The starting design is a nanobody set against L-fucose mutarotase from Chloroflexota, with residues numbered sequentially along each chain rather than by an antibody scheme. All structures and changes in binding described here are computed, and none has been measured.

Target: MRTYGLVINLNDDPKVISEYKKFHKSVWPKVKSDIIDSGITQMKIFIFEATLFMYLEASEDFDFSLLANASKETKEWNKLMSILQVPVSSVKPGEWWHQLEKVYDLKW

Starting design: EVQLVESGGGLVQTGDSLRLSCAASGSDVNDYVMAWFRQAPGKQRELVARVDDDGNADYADFAKVRFTISRDTAKQTVYLQMSSLRPEDTAVYYCAVAEWFLGYWGQGTQVTVSS

This is the structural model for those sequences.
């Protein structure tokens, strides 16, 4: 089981934050199935002010490149999300959400 | 696979204008949000502007008055028109497209504004 932490910002606008939350109250069924079919087994998104933190669990053979070639529905969802999102200022080449360094795992 | 190539950078004087171009190839990007970022020496990369597939634009505060983003869907190209340039606009300018958690970035084009 692989685990990941990722971070991105929203536009710091109460309307954008509210809209993001509204979208995630009823995520489109095809988007959910595409996430599961890619090998992601758990996805939790947390917010503090305008910053989003995502926790993922995925299968051992998961790689983020496996999310390429998403269905038409998922591509539309990603377009809507990218309008609301702003990458963190320390984003690296190849990233939209920034992957965080894991500094502790209880299983260690 | 999306490939992005920025062009149009150069050395200019304070108050000058420049138009940057970002040409996309390898995949059709007309349905994506495309963005410009910049990175000055010793600083982190920051958003400048972005434009969605309908042509709706969004700007960082420093860019709202002086910069205009636009796209040409027939050429798969995004532009950044920069006017009233200042020395603090000196940076490498990058074009980007988001896909899920991944971003496709160009190599960057240098803009240098002398006083």
């Amino acid at each position: 089981m692989r685990t990941y932490g990722l971070v991105i910002n929203l536009n710091d606008d109460p309307k954008v934050i509210s809209e993001y939350k509204k979208f995630h109250k009823s995520v489109w069924p095809k988007v959910k199935s595409d996430i599961i079919d890619s090998g992601i087994t758990q996805m939790k998104i947390f917010i503090f002010e305008a910053t989003l933190f995502m926790y993922l669990e995925a299968s051992e053979d998961f790689d983020f490149s496996l999310l390429a070639n998403a269905s038409k529905e998922t591509k539309e969802w990603n377009k809507l999300m990218s309008i609301l999102q702003v990458p963190v200022s320390s984003v690296k080449p190849g990233e939209w959400w920034h992957q965080l360094e894991k500094v502790y795992d209880l299983k260690w | 696979e999306v490939q992005l190539v920025e062009s149009g950078g150069g050395l200019v004087q304070t108050g000058d204008s420049l138009r940057l171009s970002c040409a996309a190839s390898g995949s059709d990007v007309n349905d994506y949000v495309m963005a410009w970022f910049r990175q000055a020496p010793g600083k982190q990369r920051e958003l400048v502007a972005r434009v969605d597939d309908d042509g709706n634009a969004d700007y960082a505060d420093f860019a709202k008055v002086r910069f205009t983003i636009s796209r040409d869907t027939a050429k798969q190209t995004v532009y950044l028109q920069m006017s009233s340039l200042r020395p603090e606009d000196t940076a490498v300018y990058y074009c980007a497209v988001a896909e899920w958690f991944l971003g496709y970035w160009g190599q960057g084009t240098q803009v240098t504004v002398s006083s």

In CDR3, F101 sits in a hydrophobic pocket lined by the target's L6, M54, F64, L67 and W97, with W100 beside it against the target's I35, L67, T74 and N78. The binder's backbone hydrogen-bonds to the target's from F101 to W96 and W97, and from G103 to G94. V33 in CDR1 and R50 and D53 in CDR2 meet the helical stretch carrying the target's K79 and I83, while framework residues cover its loop from P87 to W96. Each variant is made from the parent, the best design up to that point.

After R50K, the binder likely binds much tighter. The arginine hydrogen-bonds to the target's N11 and the backbone of I83 and Q85, whereas the lysine bonds to the backbone of S82 and I83 and rests against I83. Its compact charged tip may suit the carbonyls at this helix end. CDR1 also gains contacts, including a backbone hydrogen bond from N30 to the target's K79. This variant becomes the parent.

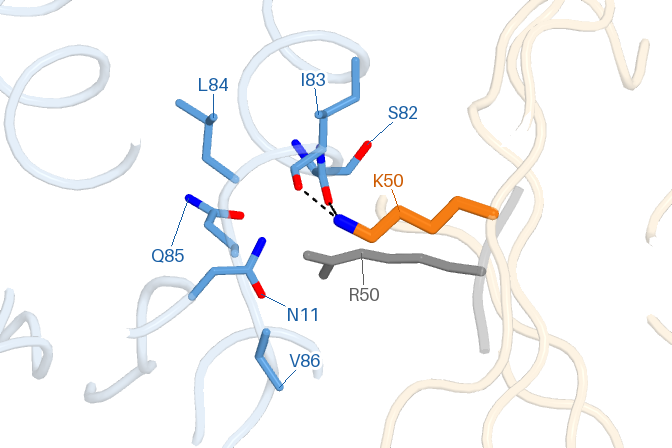
R50K near target N11, S82, I83 and Q85, with the old side chain gray, the new one orange and target residues blue. Here and below, any dashes link polar atoms that lie close in one sampled model; the text counts only contacts that most of the models share.

G103R+Y104F is a large predicted loss for binding. In the parent, G103 bonds to the target's G94 and Y104 only grazes its A68. The variant cannot be placed reliably, so there are no new contacts to read. Arginine may crowd the backbone pairing, but the two mutations cannot be separated.

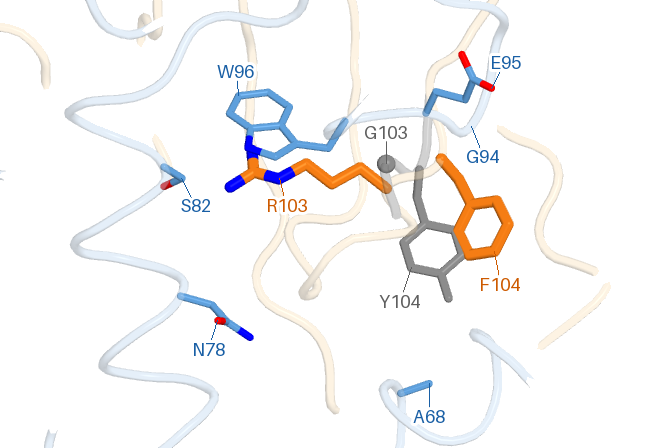
G103R+Y104F with target A68, G94, E95 and W96.

Provided D58W+F101Y is present, the binder's hold on the target is expected to tighten. D58 in CDR2 has no lasting contact, while tryptophan offers a broad nonpolar face to the target's I83. Y101 keeps the backbone bonds and most pocket contacts, though not the target's L6 and L56. The salt bridge to the target's K75 passes from E99 to D31. Either mutation could account for the gain, and both join the parent.

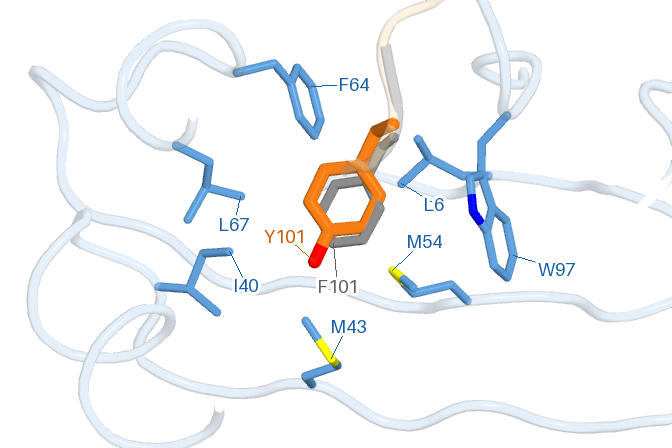
F101Y among target M43, M54, F64, L67 and W97.

If W100G+Y101L is made, the binder is predicted to bind worse. Glycine gives up the tryptophan's contacts with the target's I35, L67 and T74, and leucine no longer reaches its M43. The binder's L102 picks up the target's L67 and A68, but shrinking both aromatics together may leave too much unfilled.

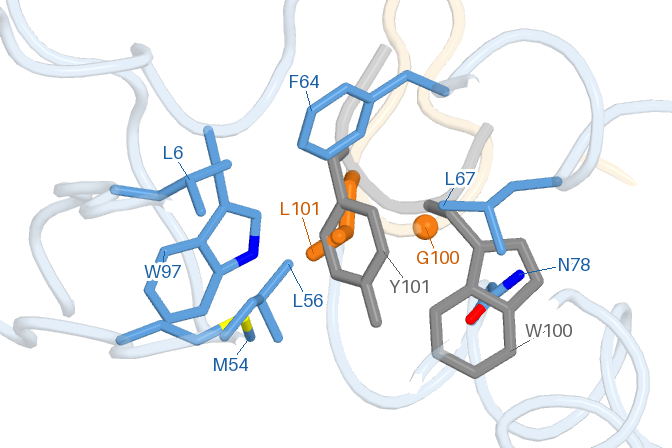
W100G+Y101L with target M54, F64, L67, N78 and W97.

With D31N+G103W, the modelled complex seems far more loosely bound. Asparagine removes the charge that pairs with the target's K75, and tryptophan adds bulk where the backbone meets its G94. No dependable binding arrangement emerges, leaving either explanation open.

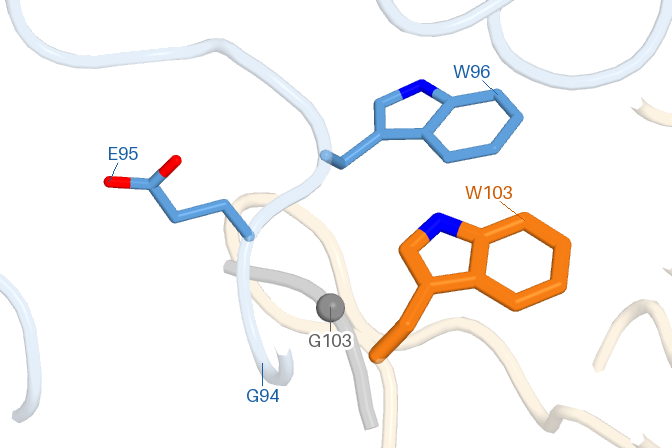
G103W beside target G94, E95 and W96.

After A98I+Y101L, the binder likely binds much more loosely. I98 still touches the target's W96 but lacks the alanine's backbone bond to N78, and L101 again falls short of the target's M43. The CDR1 bonds to the target's K75 and K79 also go. A branched residue at 98 may shift the loop while the pocket is less well filled.

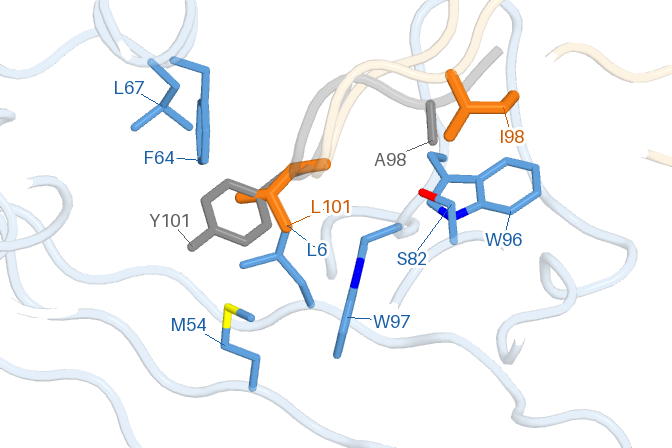
A98I+Y101L with target M54, F64, L67, W96 and W97.

D31Y+K50N is a large loss for predicted binding. Y31 finds no stable partner in place of the salt bridge to the target's K75. N50, shorter and uncharged, loses the lysine's bonds to the target backbone, which in this parent involve S82, I83 and Q85. W58 also leaves the target's I83, suggesting that the grip on this helix weakens broadly.

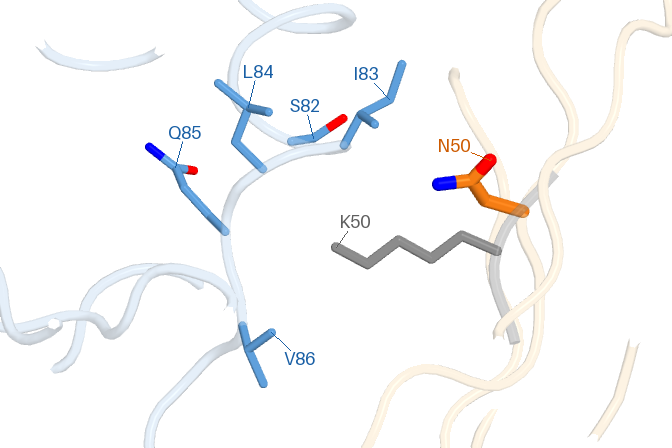
K50N facing target S82, I83 and Q85.

Provided K50R+Y101L is present, the binder's hold is expected to loosen greatly. The restored arginine only brushes the target's I83, making none of the lysine's backbone bonds, and L101 misses the target's M43. This fits the earlier preference for lysine and suggests that positive charge alone is not enough, although the leucine may share the cost.

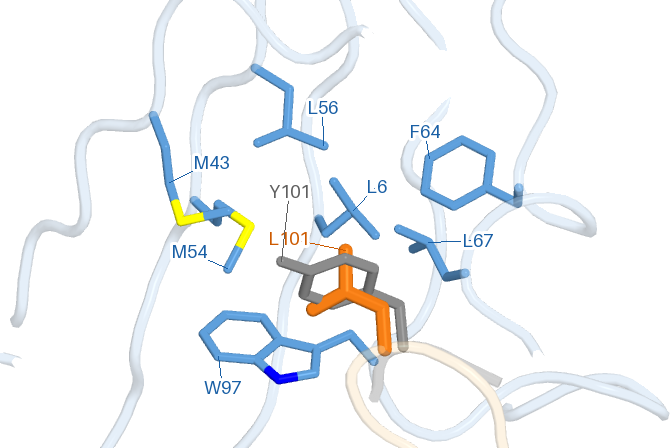
Y101L among target M43, M54, F64, L67 and W97.

If N30K+V33L is made, the binder is predicted to bind far worse. K30 loses the backbone bond to the target's K79, and L33 trades the target's K79 for S82 while keeping I83. An added positive charge may be unwelcome near the target's lysines, or leucine may be too long for this spot.

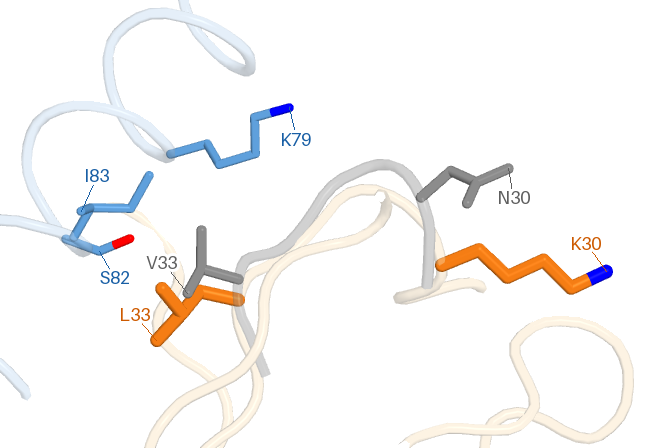
N30K+V33L with target K79, S82 and I83.

With D53R+G103K, the modelled complex seems much more loosely bound. D53 forms a salt bridge with the target's K79 but lies near its like-charged E76, and arginine pairs with E76 instead. However, K103 loses the backbone bond to the target's G94, the binder shifts, and W58 comes off the target's I83. The new charge pair does not appear to make up for this.

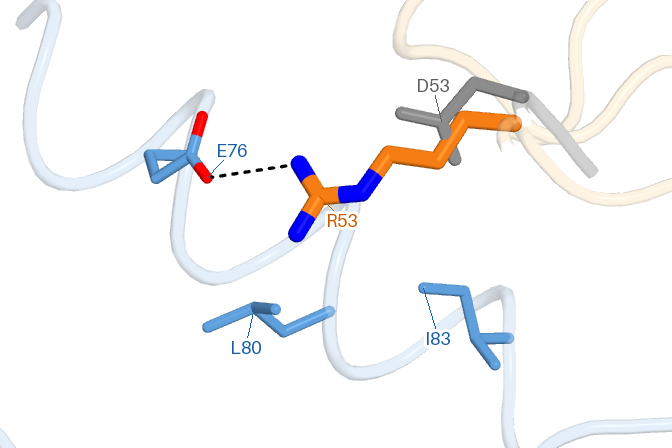
D53R near target E76, L80 and I83, with the old binder laid onto the new pose.

After W100D+G103L, the binder likely binds far more loosely, and its position on the target becomes uncertain. Aspartate puts a charge where tryptophan lies against the target's nonpolar I35 and L67, and leucine adds bulk next to its G94. Either could disrupt CDR3.

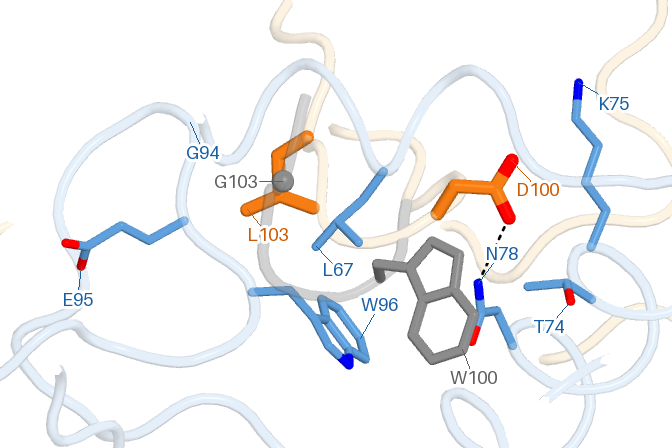
W100D+G103L with target L67, T74, N78 and G94.

Y101I+G103V is a predicted loss for binding. I101 keeps its backbone bonds and touches the target's L6, F64 and W97, but gives up M43, M54 and L67. V103 preserves the bond to the target's G94 and rests against G94 and E95. A small side chain can therefore be accommodated at 103 in this model, and poorer pocket filling may explain some of the loss.

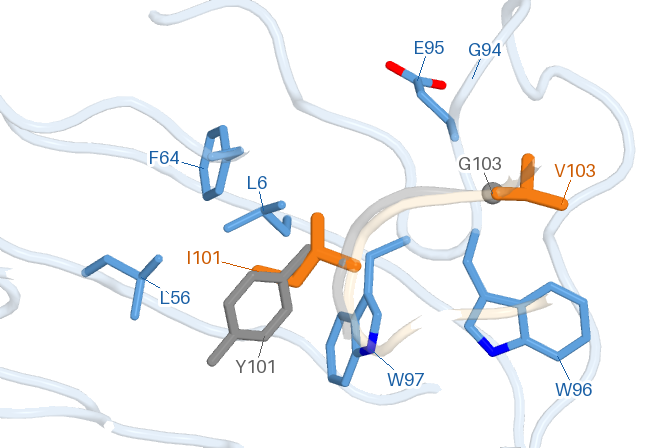
Y101I+G103V with target L6, F64, G94, E95 and W97.

Provided D31E+V97I is present, the binder's hold is expected to loosen sharply. E31 keeps the salt bridge to the target's K75 but not the close packing, and N30 loses its bond to the target's K79. I97, like the valine, scarcely meets the target's W96. These modest contact changes do not explain so large a drop.

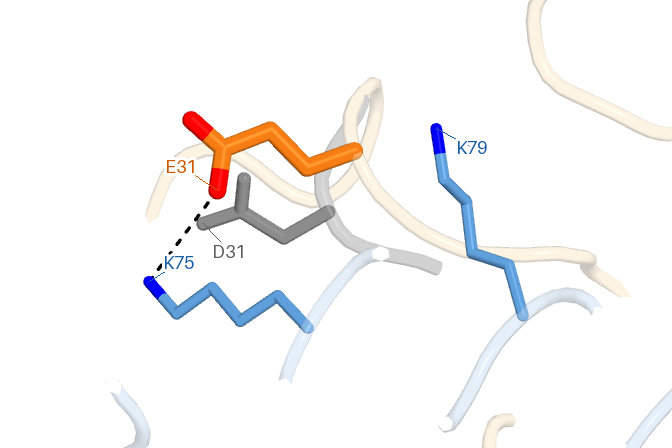
D31E beside target K75 and K79.

If D31S+G103P is made, the binder is predicted to bind much worse. Serine loses the salt bridge to the target's K75. Proline, which has no amide hydrogen and restricts the backbone, loses the bond to the target's G94. The binder moves, with F37 now against the target's G94 and W100 off its I35, plausibly because the backbone pairing is disturbed.

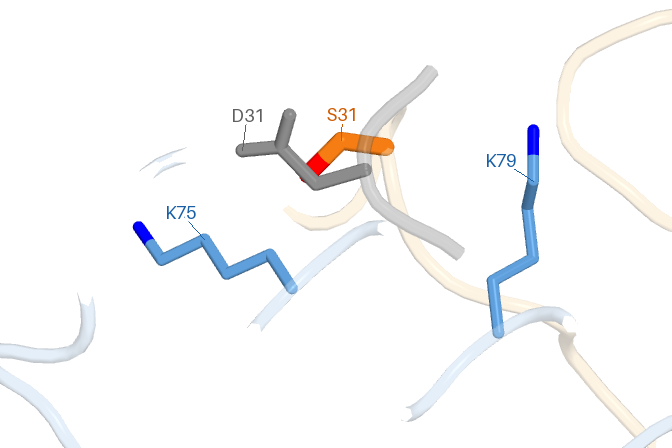
D31S beside target K75 and K79.

With K50T+V97Y, the modelled complex seems far more loosely bound. Threonine makes no lasting contact and is probably too short to reach the target's backbone at S82, I83 and Q85. Y97, despite its size, still only skims the target's W96, so it offers little in return.

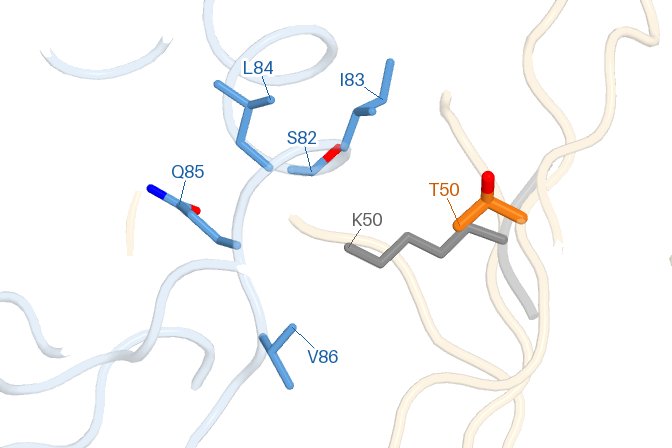
K50T facing target S82, I83 and Q85.

After G103D, the binder likely binds much more loosely. The bond to the target's G94 disappears and the binder shifts, taking V33 off the target's I83 and W100 off its I35 and T74. Here the loss belongs to position 103 alone. Repulsion from the target's E95 may contribute, but the losses in variants with neutral or positive replacements suggest a wider need for glycine's small size or flexibility.

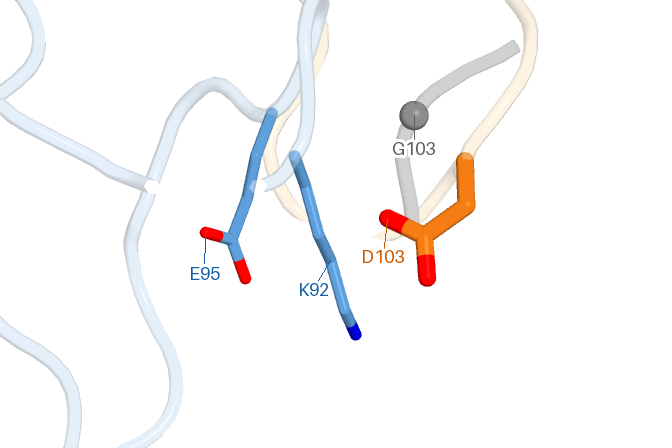
G103D near target K92 and E95, with the old binder laid onto the new pose.

V33F+V97F is a large predicted loss for binding. F33 adds the target's S82 to the valine's contacts with K79 and I83, while F97 remains marginal to the target's W96. CDR1 loses its bonds to the target's K75 and K79, and K50 its bond to Q85. The extra bulk may displace neighbors that were better placed before.

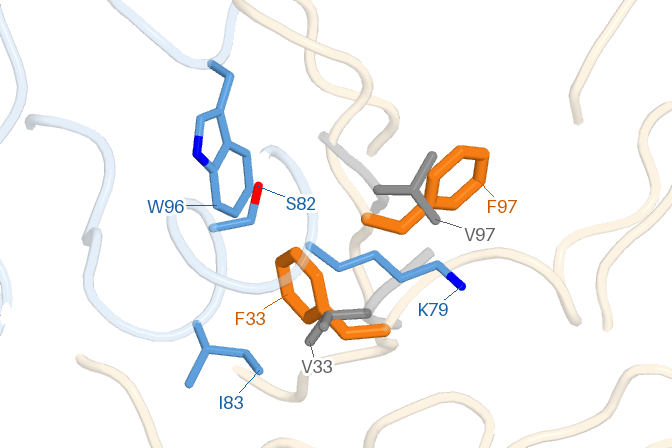
V33F+V97F with target K79, S82, I83 and W96.

Provided E99N+L102I is present, the binder's hold is expected to loosen greatly. N99 largely withdraws from the target's A68, while I102 keeps the leucine's contact with its F64. Farther away, N30, D31 and V33 lose interactions with the target's K79, K75 and I83, respectively. A change in CDR3 shape may carry over to CDR1, but the local contacts reveal little.

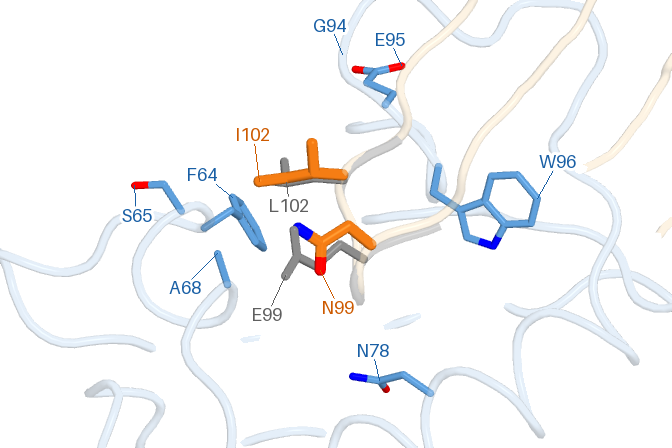
E99N+L102I with target F64, S65 and A68.

If D31F+W100G is made, the binder is predicted to bind better. F31 replaces the salt bridge with packing along the target's K75, E76 and K79, whose side-chain stems can support a ring. G100 surrenders the target's I35, L67 and T74, and N30 and V33 lose their contacts too. W100G also appeared in a losing variant with Y101L, so it may be tolerable when Y101 fills the pocket and F31 adds contact. Neither mutation is tested alone, and both are kept.

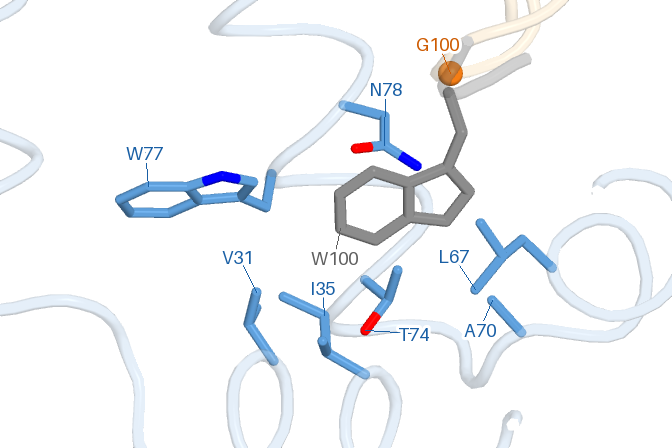
W100G with target I35, L67, T74 and N78.

The best design overall is this variant, carrying D31F+R50K+D58W+W100G+F101Y. It is predicted to bind far better than the start, with a confidently modelled interface.

Final design: EVQLVESGGGLVQTGDSLRLSCAASGSDVNFYVMAWFRQAPGKQRELVAKVDDDGNAWYADFAKVRFTISRDTAKQTVYLQMSSLRPEDTAVYYCAVAEGYLGYWGQGTQVTVSS

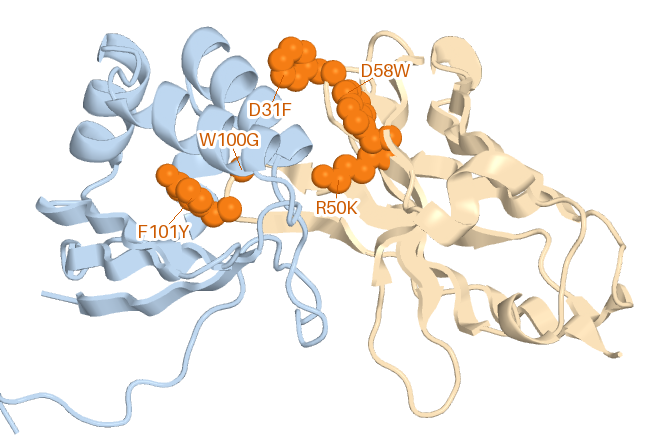
The whole final complex, with the target pale blue, the binder pale orange and side chains that differ from the start as orange spheres.

Against this target, the predictions favor an aromatic residue at binder position 101, filling the pocket of M43, M54, F64, L67 and W97. They also favor backbone pairing with the target's G94, W96 and W97, with glycine at 103. Lysine is preferred at 50, where it reaches the target's backbone at S82, I83 and Q85. The best design supports these with W58 on the target's I83, D53 paired with its K79, F31 along its K75 to K79 stretch, and framework contacts over its V86 to W96 loop.

The predictions argue against aliphatic residues at 101 and against replacing G103 or K50. Larger residues at 33, 97 and 98 also accompany losses, although most of this evidence comes from paired mutations. Neither the tryptophan at 100 nor the salt bridge at 31 appears essential, but an aromatic at 31 is no guarantee, since tyrosine finds no steady contact there when paired with K50N.